# Fitting a nanobody to a Chitinophaga response regulator

The target is a response regulator transcription factor from Chitinophaga, and the sequence used here may be just one domain of it.

Target sequence: MKRILVIEDDLLMIHVVELIIQKEGHHADLAYNGKEAAMLLGTYDYDLVIADLKLPFPYLDDLSAQLRNQRARRPMPVILVLPAYFVMDSISSWFGMEAEEIIIRPFSPVELTSKIQALLN

Starting nanobody: EVQLVESGGGLVQPGGSLRLSCAASDYTLDDYAAGWYRQAPGKGREFVAAIFSFTFPYYADSVKGRFTISRDNSKNTVYLQMNSLRAEDTAVYYCAALVLEEKIEFYWGQGTQVTVSS

The site centres on a largely hydrophobic target helix carrying Leu11, Leu12, Met13, His15 and Val16, with Asp10 just before it. Alongside runs a second target segment, from Pro106 to Glu111.

At the start, the nanobody meets the helix with its framework and all three binding loops, CDR1, CDR2 and CDR3, while CDR3 also lies along the second segment. Each new design is built from the best design so far and compared with it. All structures and binding outcomes here come from a model, and none has been measured.

## CDR1 and the target's Leu12

The first design changes the binder with Gly35Leu, and predicted affinity decreases sharply. Gly35 has no steady contact with the target, yet with leucine the model finds no convincing bound arrangement. Glycine has no side chain, so there may be no room for one here.

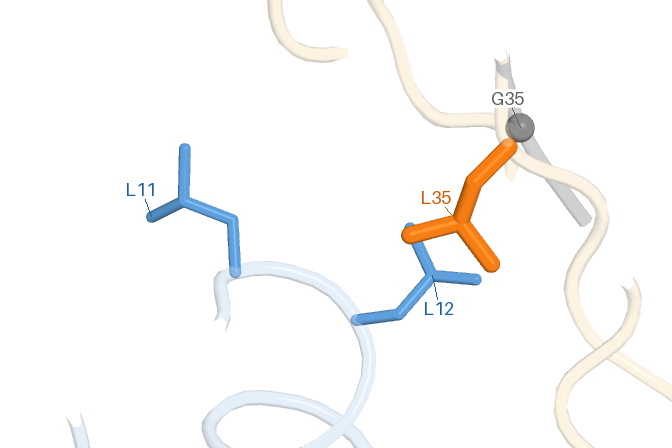
Gly35Leu is overlaid on the earlier pose near target Leu11 and Leu12, with the old residue gray, the new one orange and the target's residues blue. The close-ups each come from a single predicted structure, whose polar contacts are dashed; the discussion ignores those that don't recur across predictions.

With Ala33Asp and Glu102Thr together, predicted binding is greatly reduced. The binder's Ala33 rests on target Leu12, while its Glu102 only grazes target Ser108 and Pro109. The variant cannot be placed reliably. A charge beside leucine is a plausible cause, since burying aspartate strips away its water, but the two changes are not separated.

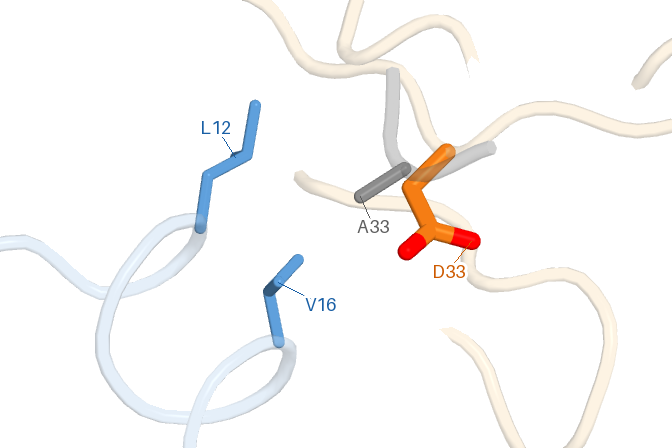
Ala33Asp is overlaid on the earlier pose beside target Leu12 and Val16.

Gly35Ser makes the nanobody far less likely to bind, by the model. Again there is no steady contact to lose, and no dependable complex emerges. Since even small, polar serine is poorly tolerated, the position may need glycine's tiny size or its backbone freedom.

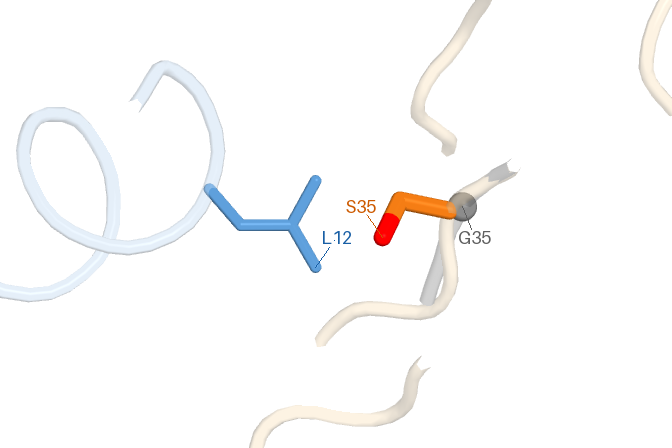
Gly35Ser appears on the earlier pose with target Leu12.

## CDR3 and the patch around target Val16

Next comes Leu100Arg, and predicted affinity falls steeply. The binder's Leu100 lies against target Val16 and Pro109, whereas the arginine variant has no clear docking position. Those nonpolar partners suit leucine and probably offer nothing to compensate for burying a positive charge.

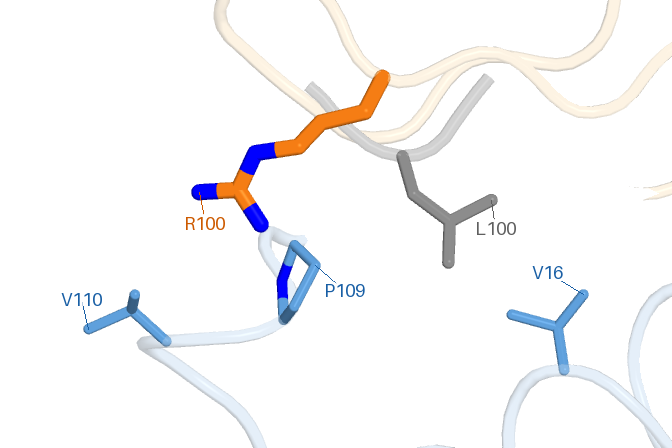
Leu100Arg is overlaid on the earlier pose near target Val16, Pro109 and Val110.

Combining Leu98Phe with Ile104Leu strongly reduces predicted binding. The binder's Leu98 covers target Leu12, Met13 and Val16. Its Ile104 bridges target Met13 and Val16 to Phe107, Ser108 and Pro109, and forms a backbone-to-backbone hydrogen bond with that Phe107. After the changes, the model cannot settle on a complex. A rigid ring at 98 may crowd the helix, though this pair alone cannot show that.

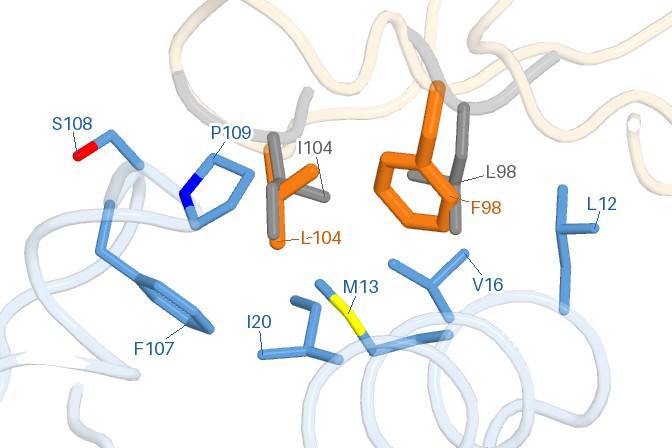
Leu98Phe and Ile104Leu are shown among target Leu12, Met13, Val16 and Phe107.

Lys103Pro with Ile104Asp also brings a large decrease in predicted affinity. The binder's Lys103 leans on target Pro106 and Phe107 and forms a salt bridge with target Glu111. The variant yields no trustworthy pose. Proline removes the positive charge and restricts the backbone, while aspartate brings a negative charge to the oily patch that Ile104 fills, so either could be responsible.

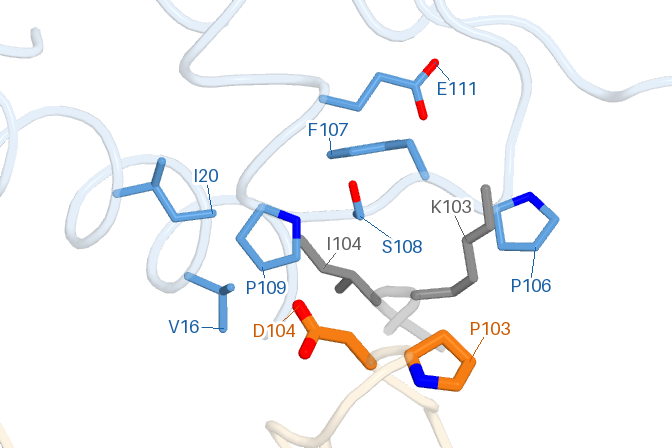
Lys103Pro and Ile104Asp appear on the earlier pose with target Val16, Pro106, Phe107 and Glu111.

## Across the helix, from target Leu12 to His15

A design carrying Phe52Ile and Ala96Leu is much less likely to bind, by the model. In the binder's CDR2, Phe52 contacts target Leu12 and His15, while Ala96 at the base of CDR3 just brushes that leucine. The new side chains cannot be located with confidence. One shrinks and the other grows, so lost packing and crowding are both candidates at this point.

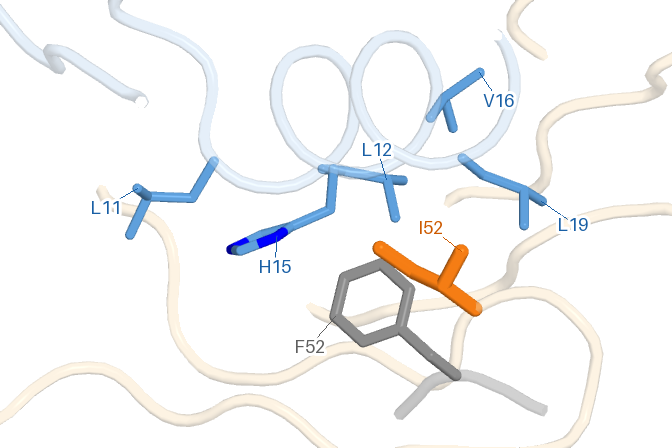
Phe52Ile is shown near target Leu11, Leu12, His15 and Val16.

Predicted binding is far weaker with Phe52Asp and Leu98Met. Both original side chains help cover target Leu12, and no credible complex forms without them. Aspartate is probably a poor substitute for that nonpolar cover, and flexible methionine may fit less snugly than leucine, but their shares of the loss are unknown.

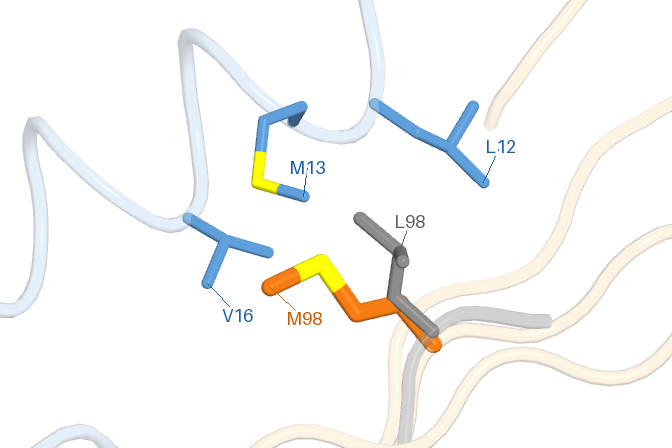
Leu98Met is overlaid on the earlier pose against target Leu12, Met13 and Val16.

At the same positions, Phe52Tyr and Leu98Thr leave predicted binding essentially unchanged. The binder's Tyr52 keeps the contacts with target Leu12 and His15, reaches Val16, and hydrogen bonds to the backbone of Leu11 and Leu12. Its smaller Thr98 loses steady contact with the helix.

Elsewhere, binder Tyr32 gains target Pro109, but binder Ala33 and Leu100 lose their packing against target Leu12 and Val16, respectively, and binder Tyr37 loses its hydrogen bond to target Asp10. Gains and losses appear to cancel, and neither change is kept.

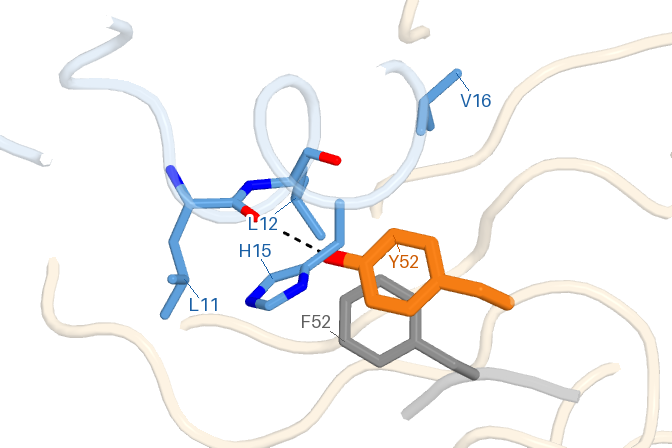
Phe52Tyr is shown with target Leu11, Leu12, His15 and Val16.

Phe54Leu makes little difference to predicted affinity. Neither side chain at this CDR2 position touches the target consistently, which probably explains why the ring is dispensable. The starting nanobody remains the best design so far.

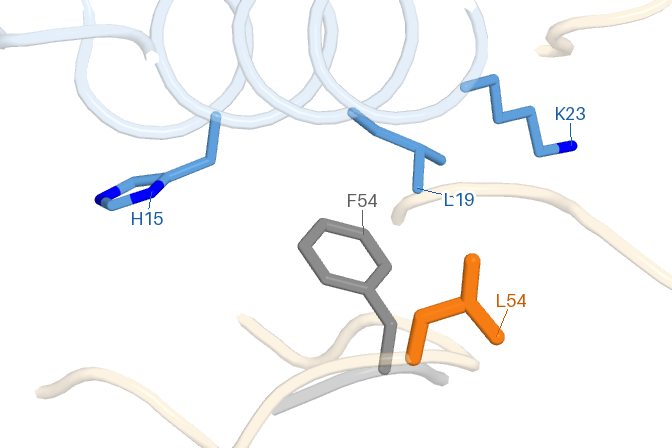
Phe54Leu is shown with target His15, Leu19 and Lys23.

Pairing Ala33Ile with Phe106His reduces predicted binding severely. The binder's Ala33 and Phe106 both meet target Leu12, and the ring also lies against target Asp10. The variant's placement is uncertain. Isoleucine may be too bulky at 33, or histidine too polar at 106.

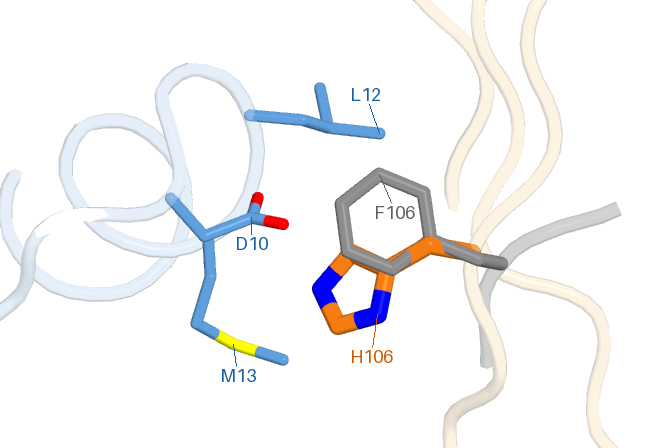
Phe106His is shown beside target Asp10, Leu12 and Met13.

With Phe52Ile alone, predicted affinity increases, making this the best design so far. The binder's Ile52 retains target His15 but gives up the ring's contact with target Leu12, so the contacts do not explain the gain. The result does suggest that Ala96Leu, alone or in combination, caused the earlier loss.

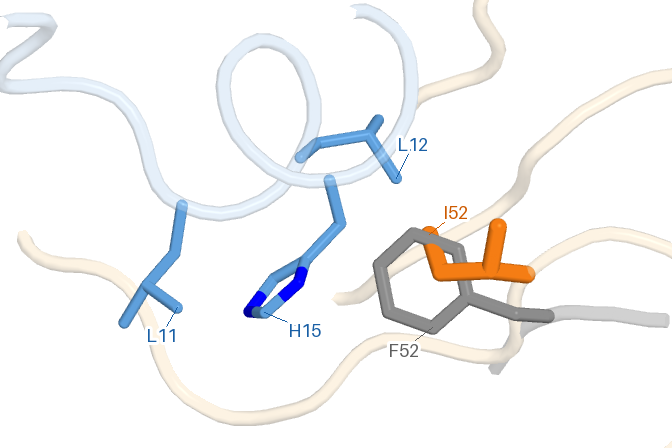
Phe52Ile is shown next to target Leu11, Leu12 and His15.

On that background, Ile52Val and Tyr58Trp leave predicted binding about the same, so Ile52 and Tyr58 stay. Both CDR2 positions touch target His15 before and after the changes. This edge of the interface seems to allow some variation in the size of its aliphatic and aromatic side chains.

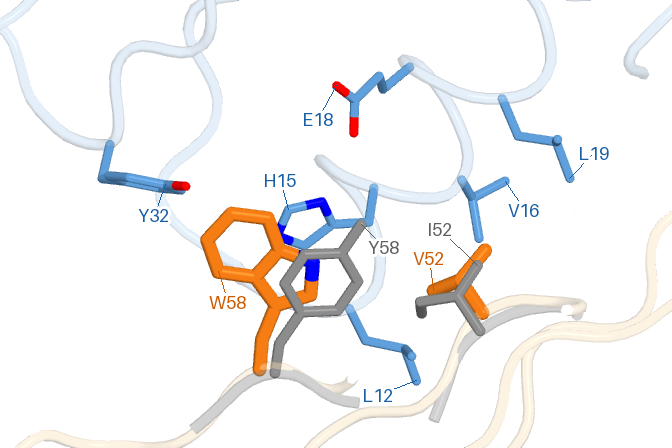
Ile52Val and Tyr58Trp are shown with target Leu12, His15, Glu18 and Leu19.

Tyr58Leu plus Leu98Arg makes binding far less likely, by the model. The design replaces the binder's ring against target His15 and its leucine against target Leu12, Met13 and Val16, and no reliable pose remains. Placing arginine in that hydrophobic cluster is the likelier problem, although the change at 58 may contribute.

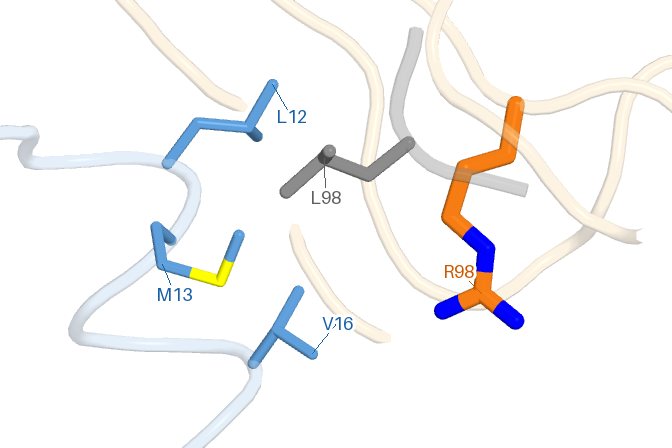
Leu98Arg appears on the earlier pose with target Leu12, Met13 and Val16.

Ala34Phe and Leu98Ile together improve predicted binding, and both are carried forward. Binder position 34 only skims target Leu12, whether it holds alanine or phenylalanine. The binder's Ile98 keeps target Leu12 and Met13 but loses Val16. Meanwhile, binder Ile52 gains target Leu12, and binder Lys103 loses its salt bridge to target Glu111. The loops may sit better around the helix, but neither change can be credited alone.

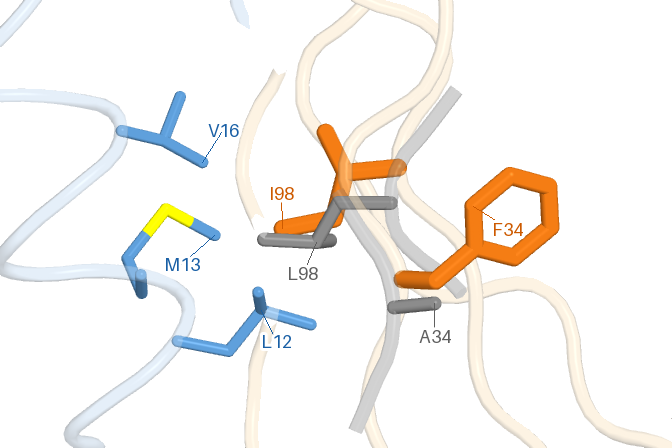
Ala34Phe and Leu98Ile are shown near target Leu12, Met13 and Val16.

## CDR3 between target Met13 and Phe107

Predicted affinity holds roughly steady with Glu102Asp and Phe106Ile, which are not kept. Either acid at binder position 102 makes only glancing contact with target Phe107, Ser108 and Pro109. The binder's Phe106 by now presses against target Asp10, Leu12 and Met13, whereas Ile106 merely brushes Asp10 and Met13. The ring's packing may therefore matter less than it appears to.

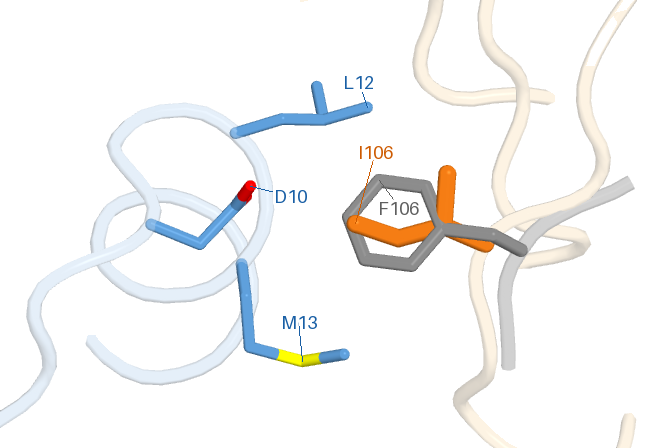
Phe106Ile is shown beside target Asp10, Leu12 and Met13.

With Glu102Phe and Ile104Leu, predicted affinity increases, giving a new best design so far. The binder's Phe102 stays as peripheral as the glutamate it replaces. Its Leu104 drops a contact with target Ile20 but keeps Met13, Val16, Phe107 and Pro109, along with the backbone hydrogen bond. Binder Lys103 regains its salt bridge to target Glu111, while binder Tyr37 loses packing against target Asp10.

Removing the neighbouring negative charge may free the lysine to pair with the target, though the changes are not isolated. Leucine's acceptance at 104 also points to Leu98Phe as the likelier cause of the earlier paired loss.

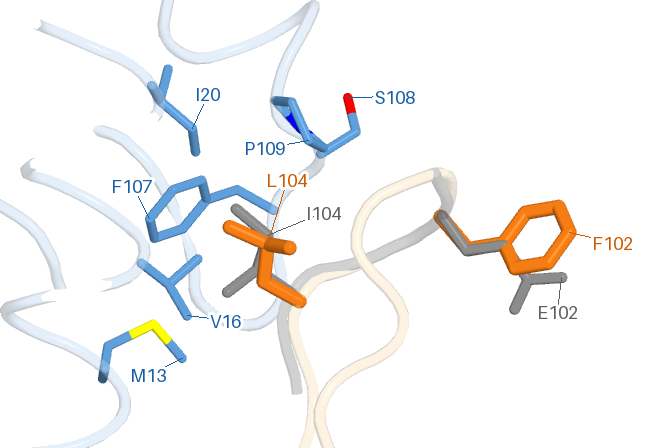
Glu102Phe and Ile104Leu are shown with target Met13, Val16, Ile20, Phe107 and Pro109.

Ala33Ile with Leu104Tyr greatly reduces predicted binding. The binder's Ala33 now only grazes target Leu12 and Val16, while its Leu104 sits between the target helix and Phe107. The model cannot confidently dock the variant. Tyrosine may overfill that space, and Ala33Ile is also suspect, having appeared in two steep losses, though never alone.

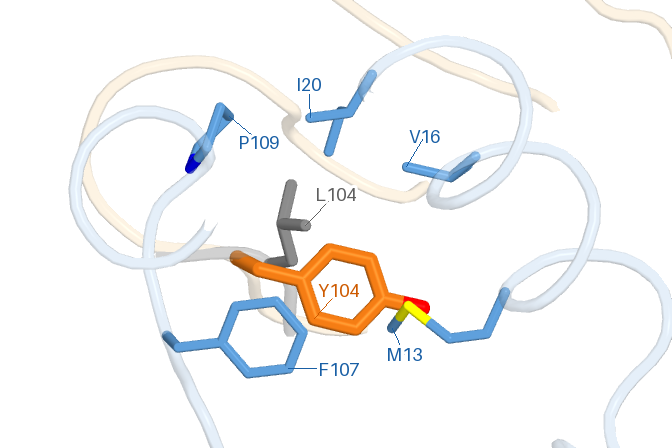
Leu104Tyr is overlaid on the earlier pose among target Met13, Val16, Phe107 and Pro109.

## The whole interface

The best design overall carries Ala34Phe, Phe52Ile, Leu98Ile, Glu102Phe and Ile104Leu. Its predicted binding is far better than the starting nanobody's, although the model is only moderately confident of the interface.

Final nanobody: EVQLVESGGGLVQPGGSLRLSCAASDYTLDDYAFGWYRQAPGKGREFVAAIISFTFPYYADSVKGRFTISRDNSKNTVYLQMNSLRAEDTAVYYCAAIVLEFKLEFYWGQGTQVTVSS

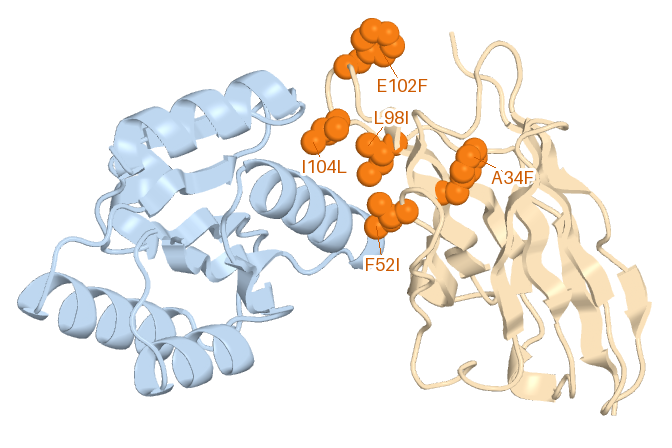
The final complex has the target in pale blue and the binder in pale orange, with side chains that differ from the start as orange spheres.

The predictions favor medium-sized, branched hydrophobic side chains over this target's helix. The binder's Ile52, Ile98 and Leu100 together cover target Leu12, Met13, His15 and Val16, and its Leu104 links the helix to target Phe107 and Pro109. Around them, binder rings Phe47, Tyr58 and Phe106 meet target Leu11, His15 and Leu12, respectively, with some latitude at 58 and 106.

Polar contacts frame this core. Binder Tyr37 hydrogen bonds to target Asp10, binder Lys103 pairs with target Glu111, and the binder's backbone at 104 bonds to that of target Phe107.

The predictions also favor keeping the binder's Gly35 and, less certainly, its small alanines at 33 and 96. They argue against charge at binder positions 33, 52, 98, 100 and 104, and against aromatic rings at 98 and 104, although most of that evidence comes from paired changes.